A phenylalanine on a loop marks one end of this binding site, and beside it runs a helix with a hydrophobic face edged by charged residues. The target is a bacterial NAD(P)H-flavin oxidoreductase, and its partner is a 93-residue minibinder. All structures and binding effects here are predicted, not measured.

Target sequence: MKFLDNDKIIEAFHFRHACKVFDGSKKLSEQDFRTILESARLSPSSFGFEPWNLLILRDKAVREKIFAPTWGGQDALKNASEFVIILARKNADLHPQSTYITHMMNDIHGLNAEAQSLRRGFFDTFQKDHFCFYNNDPKIFDWACKQCYIALGNMLSVAGLLGVDSLPIEGFNHAQVEEILADSGLLDSKHFGVAVMCAFGFRLNEPKHAKTRQSLESITRFV

Starting binder: GTDEAARAVEAALAERNGNYDANDIWQIMADDLRLSPAAALEVARALVARERARPDPDPRLVRMYRLIVWFLVNQPFGISDGDYSDLEDYLDS

Structure prediction before any mutation:
Amino acid sequence: MKFLDNDKIIEAFHFRHACKVFDGSKKLSEQDFRTILESARLSPSSFGFEPWNLLILRDKAVREKIFAPTWGGQDALKNASEFVIILARKNADLHPQSTYITHMMNDIHGLNAEAQSLRRGFFDTFQKDHFCFYNNDPKIFDWACKQCYIALGNMLSVAGLLGVDSLPIEGFNHAQVEEILADSGLLDSKHFGVAVMCAFGFRLNEPKHAKTRQSLESITRFV
Amino acid sequence: GTDEAARAVEAALAERNGNYDANDIWQIMADDLRLSPAAALEVARALVARERARPDPDPRLVRMYRLIVWFLVNQPFGISDGDYSDLEDYLDS
């Protein structure tokens, strides 16, 4: 089944841009925002372990608390219809023996005990031998963040297809934002860290220039 | 080669007197024998055939080998949609 014409898809990717200034008078419909959230939820992840969580900041007081350390998202914190912090799980949840991994295999994937034991062994081999990050907290968190960026990419693409503007945000002080969220009771820092932020809304002004990108030929090699 | 690795797995399991699960078999393949996932798939398939050809096959052991095969083929390491819906039908065939 083909859901959209190729030209419409490419048009949406030309429409989508890093929206630096949002029109604060415009709000997404709940249906459109739910569709964007569904695109994250339905994203694939390593082993299907879904090491993400979405924190939706609608409360102005919370947005104000993280304003200063989020220099790359200050207009979005004030004016975007929705502001999302994408959290990534840490080793406490991603250790092969963790209760979170057991929950995913047992309750979400529906594996029996024998299959869970083997899958856990595969994940152990993966961490130790293939990606070499077993019990390396920074590497484990970076790996989890890579999964979160799959979900981020889907959210940005779906927003573009809906005619919704978005902004991916890396311009923030990781430690300061995490401290503020933890002090506000919004982050369990043993289990989660901040992977990336994104905002959704509507542009105040049209971009002055078309996107600049390397040619498709320069970034592809057929073999 | 594949026959030699299969024999090594069988020898290791014989020392355990039935006290093992599919993960123990996987650890022999991956950790003790240092098999790549591709080599482990070939060896696991050979182990299914070898066990079925024995005068007194162990159906529990065949099931463990087949479980390893299924995961290496259908849910290998890395990115996944987490679909396990055909596993039980596979194991029953």
């Amino acid at each position: 089944m083909k859901f959209l014409d190729n030209d419409k898809i490419i048009e949406a990717f030309h429409f989508r841009h890093a929206c630096k200034v949002f029109d604060g008078s415009k709000k997404l419909s709940e249906q459109d925002f739910r569709t964007i959230l569904e695109s994250a939820r339905l994203s694939p992840s390593s082993f299907g372990f879904e090491p993400w969580n979405l924190l939706i900041l609608r409360d102005k007081a919370v947005r104000e608390k993280i304003f200063a350390p989020t220099w790359g998202g200050q207009d979005a914190l004030k004016n975007a219809s929705e502001f999302v912090i994408i959290l990534a799980r840490k080793n406490a949840d991603l250790h092969p023996q963790s209760t979170y991994i057991t929950h995913m295999m047992n309750d979400i994937h529906g594996l029996n005990a024998e299959a869970q034991s083997l899958r856990r062994g595969f994940f152990d081999t993966f961490q130790k031998d293939h990606f070499c990050f077993y019990n390396n907290d920074p590497k484990i968190f970076d790996w989890a963040c890579k999964q979160c960026y799959i979900a981020l990419g889907n959210m940005l693409s779906v927003a573009g297809l809906l005619g919704v503007d978005s902004l991916p945000i890396e311009g923030f002080n990781h430690a300061q934002v995490e401290e503020i969220l933890a002090d506000s009771g919004l982050l369990d820092s043993k289990h989660f860290g901040v992977a990336v932020m994104c905002a959704f809304g509507f542009r105040l002004n049209e971009p002055k220039h078309a996107k600049t990108r390397q040619s498709l030929e320069s970034i592809t090699r057929f073999v | 080669g594949t026959d030699e690795a299969a024999r090594a797995v069988e020898a290791a399991l014989a020392e355990r007197n039935g006290n093992y699960d599919a993960n123990d078999i996987w650890q022999i393949m991956a950790d003790d024998l240092r098999l790549s996932p591709a080599a482990a798939l070939e060896v696991a398939r050979a182990l299914v055939a070898r066990e079925r050809a024995r005068p007194d096959p162990d159906p529990r052991l065949v099931r463990m080998y087949r479980l390893i095969v299924w995961f290496l083929v259908n849910q290998p390491f890395g990115i996944s949609d987490g679909d396990y819906s055909d596993l039980e039908d596979y194991l029953d065939s």

The binder's second and fourth helices lie against the target helix around Leu118 and Phe122, while a binder loop follows the target from Pro44 to Phe47. Each design modifies the template, meaning the best binder so far. Substituted residues always belong to the binder, and the residues they touch belong to the target.

The first design has lysine in place of Leu67, glutamine in place of Phe77 and alanine in place of Ser80. Leu67 rests on the target's Glu114, Ala115 and Leu118, Phe77 sits among Phe47, Phe122, Phe126 and His130, and Ser80 pairs its backbone with that of Phe47. The change is predicted to be strongly affinity-reducing. No reliable pose emerges, plausibly because two hydrophobic side chains become polar.

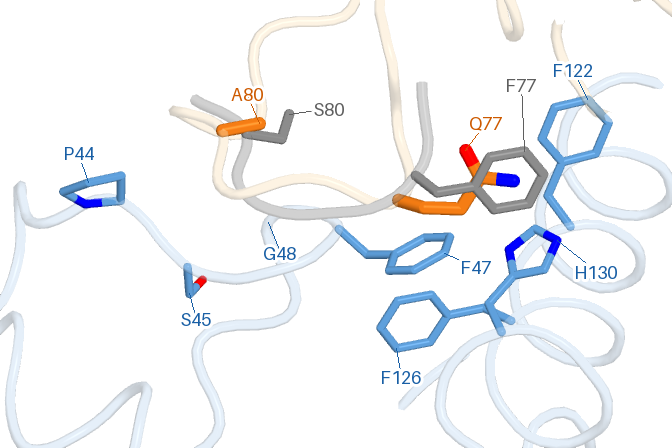
Glutamine in place of Phe77 and alanine in place of Ser80, with old side chains gray, new ones orange, and target residues, including Phe47, Phe122 and Phe126, blue. Throughout, dashed lines are the polar contacts of just the one model drawn; a bond that most other predictions lack is treated as absent in the text.

Next come phenylalanine in place of both Arg63 and Leu67, and alanine in place of Glu88. Arg63 forms a salt bridge with the target's Glu114, Leu67 packs alongside, and Glu88 hydrogen-bonds to Asn112. Versus the template, the variant is predicted to bind more weakly. Its placement is uncertain, and either lost polar contacts or added bulk could be responsible.

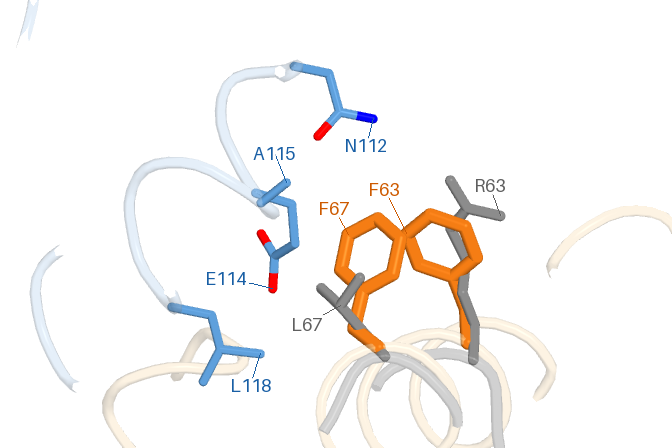
Phenylalanine in place of Arg63 and Leu67, near target Glu114, Ala115 and Leu118.

Now take glutamate in place of Phe71, isoleucine in place of Phe77 and serine in place of Asp81. Phe71 covers the target's Leu111, Ala115, Leu118, Arg119 and Phe122, Phe77 occupies the aromatic cluster, and Asp81 grazes Pro44. With these substitutions, the binder is expected to bind far less avidly. It finds no dependable pose, and burying a charge at position 71 is one likely cost.

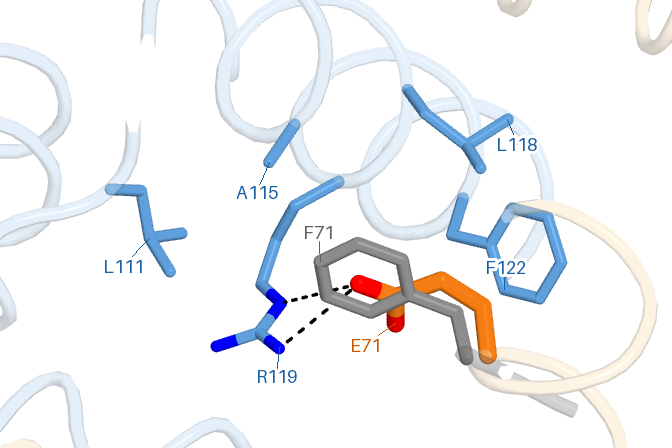
Glutamate in place of Phe71, facing target Leu111, Leu118 and Phe122.

Another design has methionine in place of Phe77, in that same cluster, and serine in place of Gly82, which only brushes the target's His109. Under this pair, the modelled interface becomes stronger, and the design becomes the template. Met77 keeps the ring's partners and adds Thr125, while Ser82 settles against His109. A flexible hydrophobic chain may fit the cluster better, though either substitution could supply the gain.

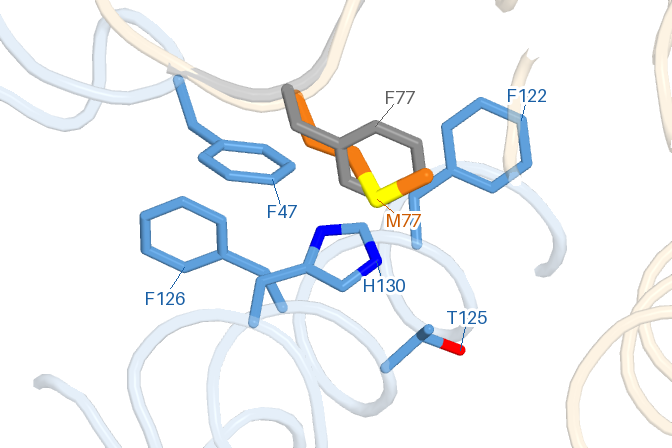
Methionine in place of Phe77, among target Phe47, Phe122, Thr125, Phe126 and His130.

Consider glutamine in place of Met64, which skims the target's Glu114, with glycine in place of Ser82, which leans on His109. The computed effect is affinity-reducing. Gln64 hydrogen-bonds to Glu114, and the binder's Asp21 and Ala22 also reach it, but Gly82 lets go of His109. That loss, or a floppier loop, may outweigh the new contacts.

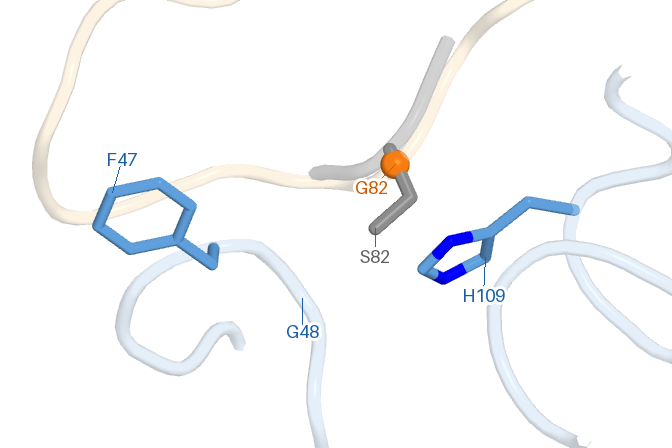
Glycine in place of Ser82, near target Phe47, Gly48 and His109.

The next design carries isoleucine in place of Arg34, leucine in place of Pro76 and valine in place of Tyr84. Arg34 forms a salt bridge with the target's Asp129, Pro76 grazes Arg119, and Tyr84 lies on His109 and Leu111 while hydrogen-bonding to Arg119. Compared with the template, predicted binding is much weaker. No clear pose results, perhaps because an ion pair and an aromatic ring disappear together.

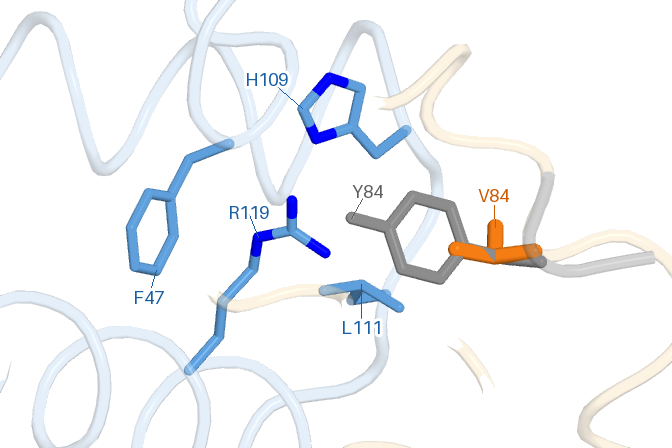
Valine in place of Tyr84, beside target His109, Leu111 and Arg119.

Take leucine in place of Gly78, whose backbone bonds to that of the target's Phe47, and phenylalanine in place of Tyr84, the hydrogen-bond partner of Arg119. With both, the binder may well bind less avidly, according to the prediction. Leu78 keeps the backbone bond, and Phe84 contacts His109, Leu111 and Arg119. Despite some new packing elsewhere, Arg119 loses its hydrogen bonds to binder positions 75 and 84. Leucine may strain a loop that suits glycine.

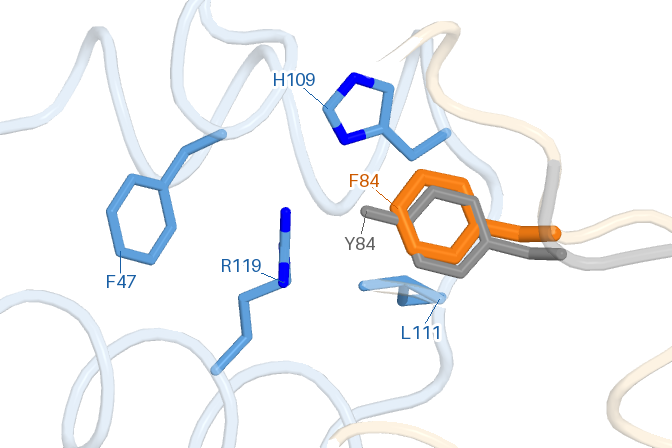
Phenylalanine in place of Tyr84, beside target His109, Leu111 and Arg119.

Leucine in place of Gly78, next to the target's Phe47, now comes with tyrosine in place of Asn23, which touches Ser117. Under these substitutions, the interface is predicted to become far weaker. The complex has no trustworthy arrangement, and the large ring may add crowding to any strain in the loop.

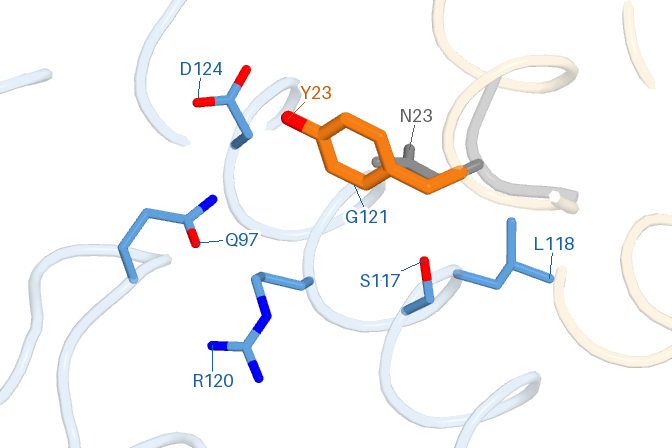
Tyrosine in place of Asn23, near target Ser117, Leu118 and Gly121.

Next are glutamine in place of Arg63, valine in place of Leu72 and arginine in place of Glu88. The old residues meet the target's Glu114, Phe122 and Asn112, respectively. For the modelled complex, this is a sharply affinity-reducing change. The pose is unresolved, but valine may fall short of Phe122 while the other substitutions disturb polar pairings.

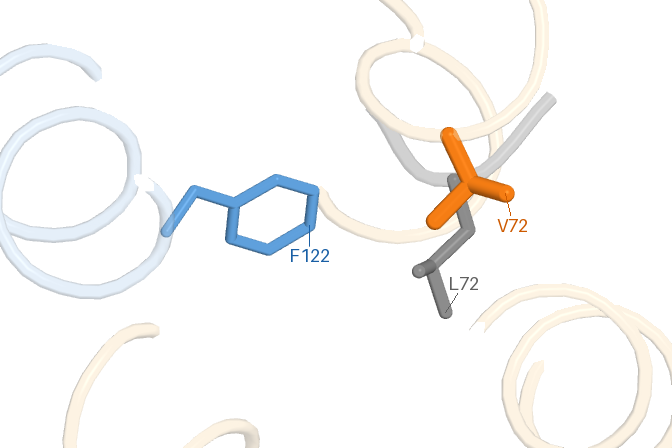
Valine in place of Leu72, opposite target Phe122.

Now consider arginine in place of Met64, isoleucine in place of Val69 and phenylalanine in place of Tyr84. Met64 hardly reaches the target's Glu114, Val69 has no lasting contact, and Tyr84 meets His109, Leu111 and Arg119. Against the template, the variant is predicted to bind tighter, and all three substitutions carry forward. Arg64 forms a salt bridge with Glu114, which the binder's Asp21 and Ala22 now also touch. Ile69 stays off the interface, and Phe84 retains tyrosine's neighbours. The salt bridge is a plausible cause, though it is not tested alone.

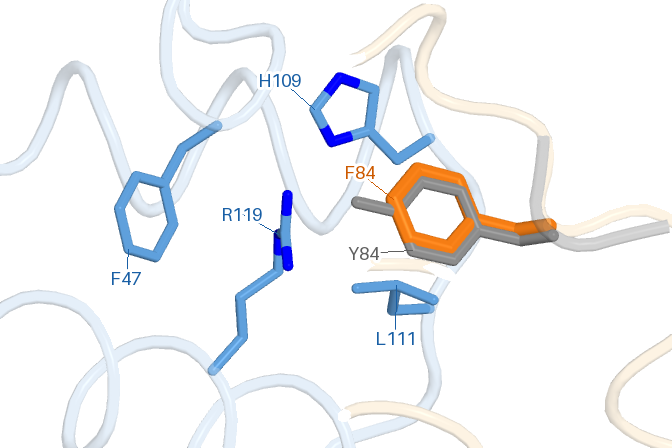
Phenylalanine in place of Tyr84, with target Phe47, His109, Leu111 and Arg119.

The following design has asparagine in place of Arg64, lysine in place of Leu67 and valine in place of Phe84. These positions provide the bridge to the target's Glu114 and packing around Leu118 and Leu111. The binder is expected to bind much less avidly. No convincing pose appears, and shorter side chains and a charge on the hydrophobic face could each contribute.

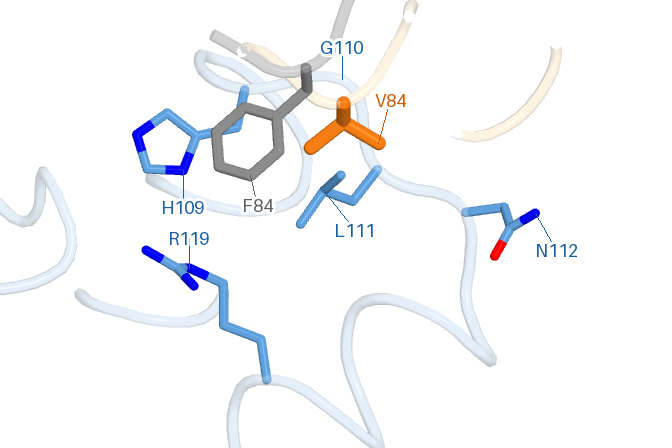
Valine in place of Phe84, laid onto the earlier design's pose near target His109, Leu111 and Arg119.

Take arginine in place of Asp21, tyrosine in place of Gln75 and serine in place of Gly78. Asp21 hydrogen-bonds to the target's Ser117 and sits near the like-charged Glu114, while Gln75 and Gly78 make backbone hydrogen bonds to Arg119 and Phe47. Under this set, the computed interface becomes much weaker. Arg21 and Ser78 keep only glancing contacts, and Tyr75 merely rests on Arg119. The lost hydrogen bonds probably outweigh any relief of charge repulsion.

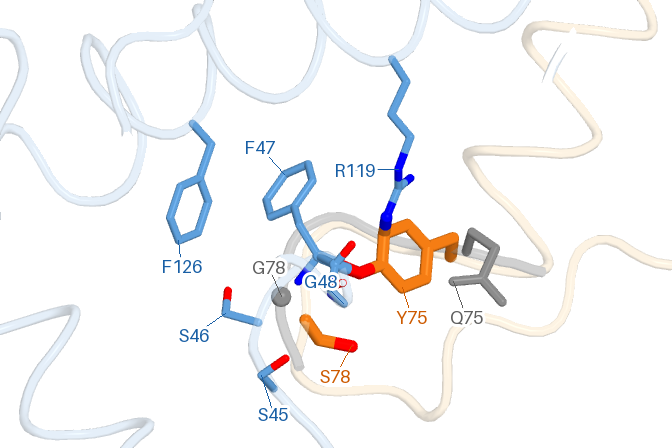
Serine in place of Gly78 and tyrosine in place of Gln75, near target Ser45, Phe47 and Arg119.

Another design pairs asparagine in place of Asp21, the partner of the target's Ser117, with phenylalanine in place of Leu87, which lightly touches Leu111 and Ala115. The change is predicted to reduce affinity. Phe87 packs more fully on both neighbours, but Asn21 loses the hydrogen bond and the binder's Arg64 loses its packing on Glu114. Aspartate may help organize this edge.

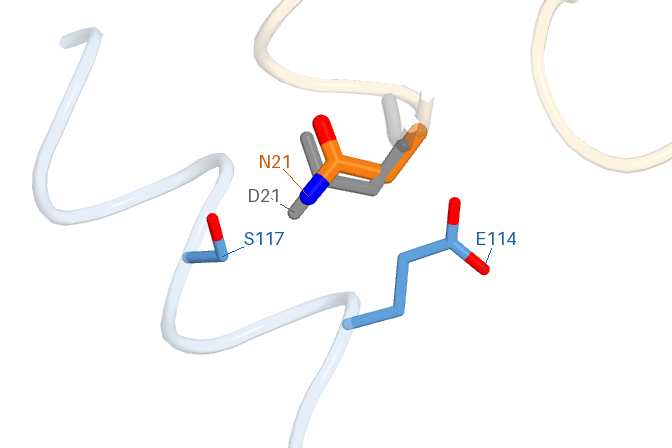
Asparagine in place of Asp21, beside target Glu114 and Ser117.

Next come proline in place of Asn23, aspartate in place of Met77 and leucine in place of Ile79. Asn23 touches the target's Ser117, Met77 fills the aromatic cluster, and Ile79 lies on Pro44 and Ser45. Relative to the template, the variant is modelled to bind far more weakly. It has no settled pose, possibly because aspartate is costly to bury and proline can disturb a helix.

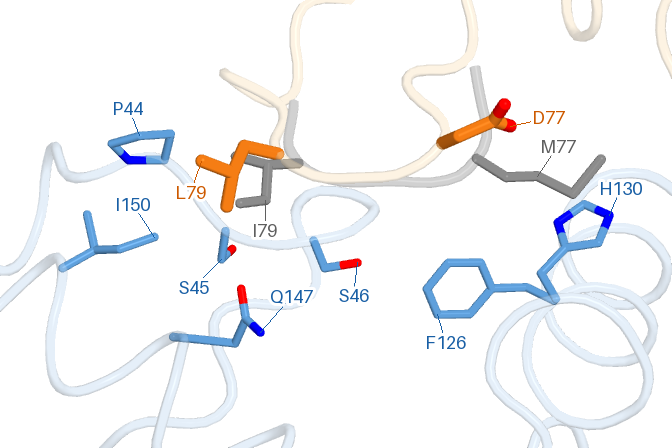
Leucine in place of Ile79 and aspartate in place of Met77, near target Pro44, Ser45, Phe126 and His130.

Consider valine in place of Trp26, phenylalanine in place of Gly78 and tryptophan in place of Phe84. Trp26 spans the target's Leu118, Gly121 and Phe122 and hydrogen-bonds to Thr125, Gly78 pairs with Phe47, and Phe84 sits by Leu111. With these, the binder is predicted to bind far less avidly. Its position is undetermined, but a cavity at 26 and crowding in the loop are reasonable suspects.

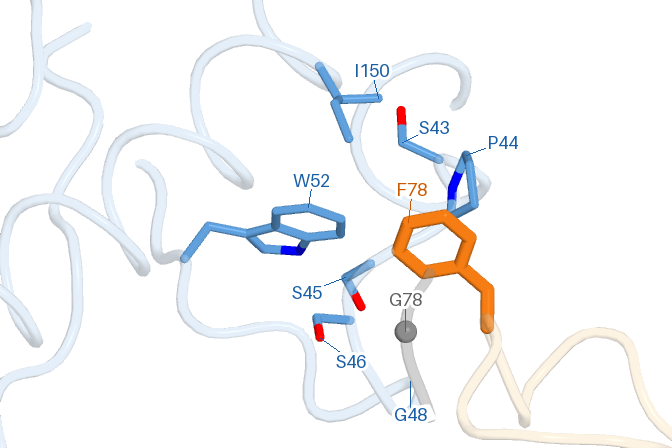
Phenylalanine in place of Gly78, laid onto the earlier design's pose near target Ser45, Ser46 and Trp52.

Now take serine in place of Asp31 and asparagine in place of Asp83. Neither aspartate holds a steady contact with the target. Under this pair, the predicted interface becomes stronger, and the design is the new template. The new residues make no steady contact either, so contacts do not explain the gain.

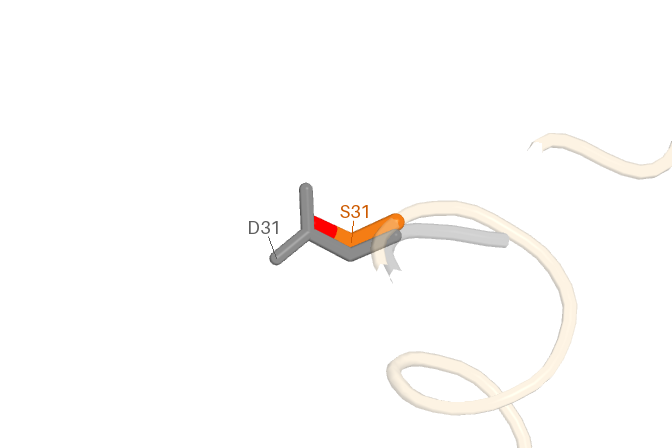
Serine in place of Asp31, with no target residue close enough to draw.

A further design has isoleucine in place of Phe84, which contacts the target's His109, Leu111 and Arg119, and glutamine in place of Leu87, which skims Leu111 and Ala115. This is computed to be a strongly affinity-reducing change. Ile84 no longer reaches Arg119 and Gln87 touches only lightly, although the binder's Ser82 gains contacts with Gly48 and His109. A branched chain may be a poor replacement for the flat ring.

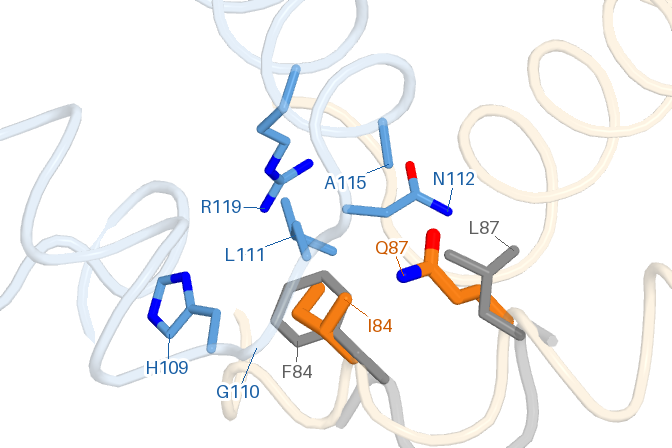
Isoleucine in place of Phe84 and glutamine in place of Leu87, near target His109, Leu111, Ala115 and Arg119.

The best design overall carries Ser31, Arg64, Ile69, Met77, Ser82, Asn83 and Phe84, and is predicted to bind far better than the starting binder.

Final binder: GTDEAARAVEAALAERNGNYDANDIWQIMASDLRLSPAAALEVARALVARERARPDPDPRLVRRYRLIIWFLVNQPMGISDSNFSDLEDYLDS

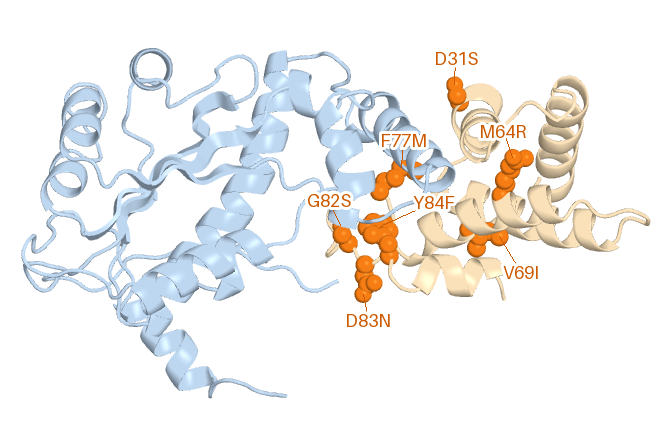
The final complex, with the target pale blue, the binder pale orange, and side chains that differ from the start as orange spheres.

Because the substitutions come in groups, the preference at any one position is an inference. The predictions favor a hydrophobic binder face, built from Trp26, Leu67, Ile68, Phe71 and Leu72, over the target's Leu118 and Phe122. In the binder's loop, they favor methionine at 77 for the aromatic cluster, glycine at 78 within the stretch that pairs with the backbone of the target's Ser45 and Phe47, and a phenylalanine-sized ring at 84. At the rim, the favored pairings are binder Arg64 with target Glu114, Asp21 with Ser117, Arg34 with Asp129, and Glu88 with Asn112. The predictions argue against charges at binder positions 67, 71 and 77, any side chain at 78, and valine, isoleucine or tryptophan at 84.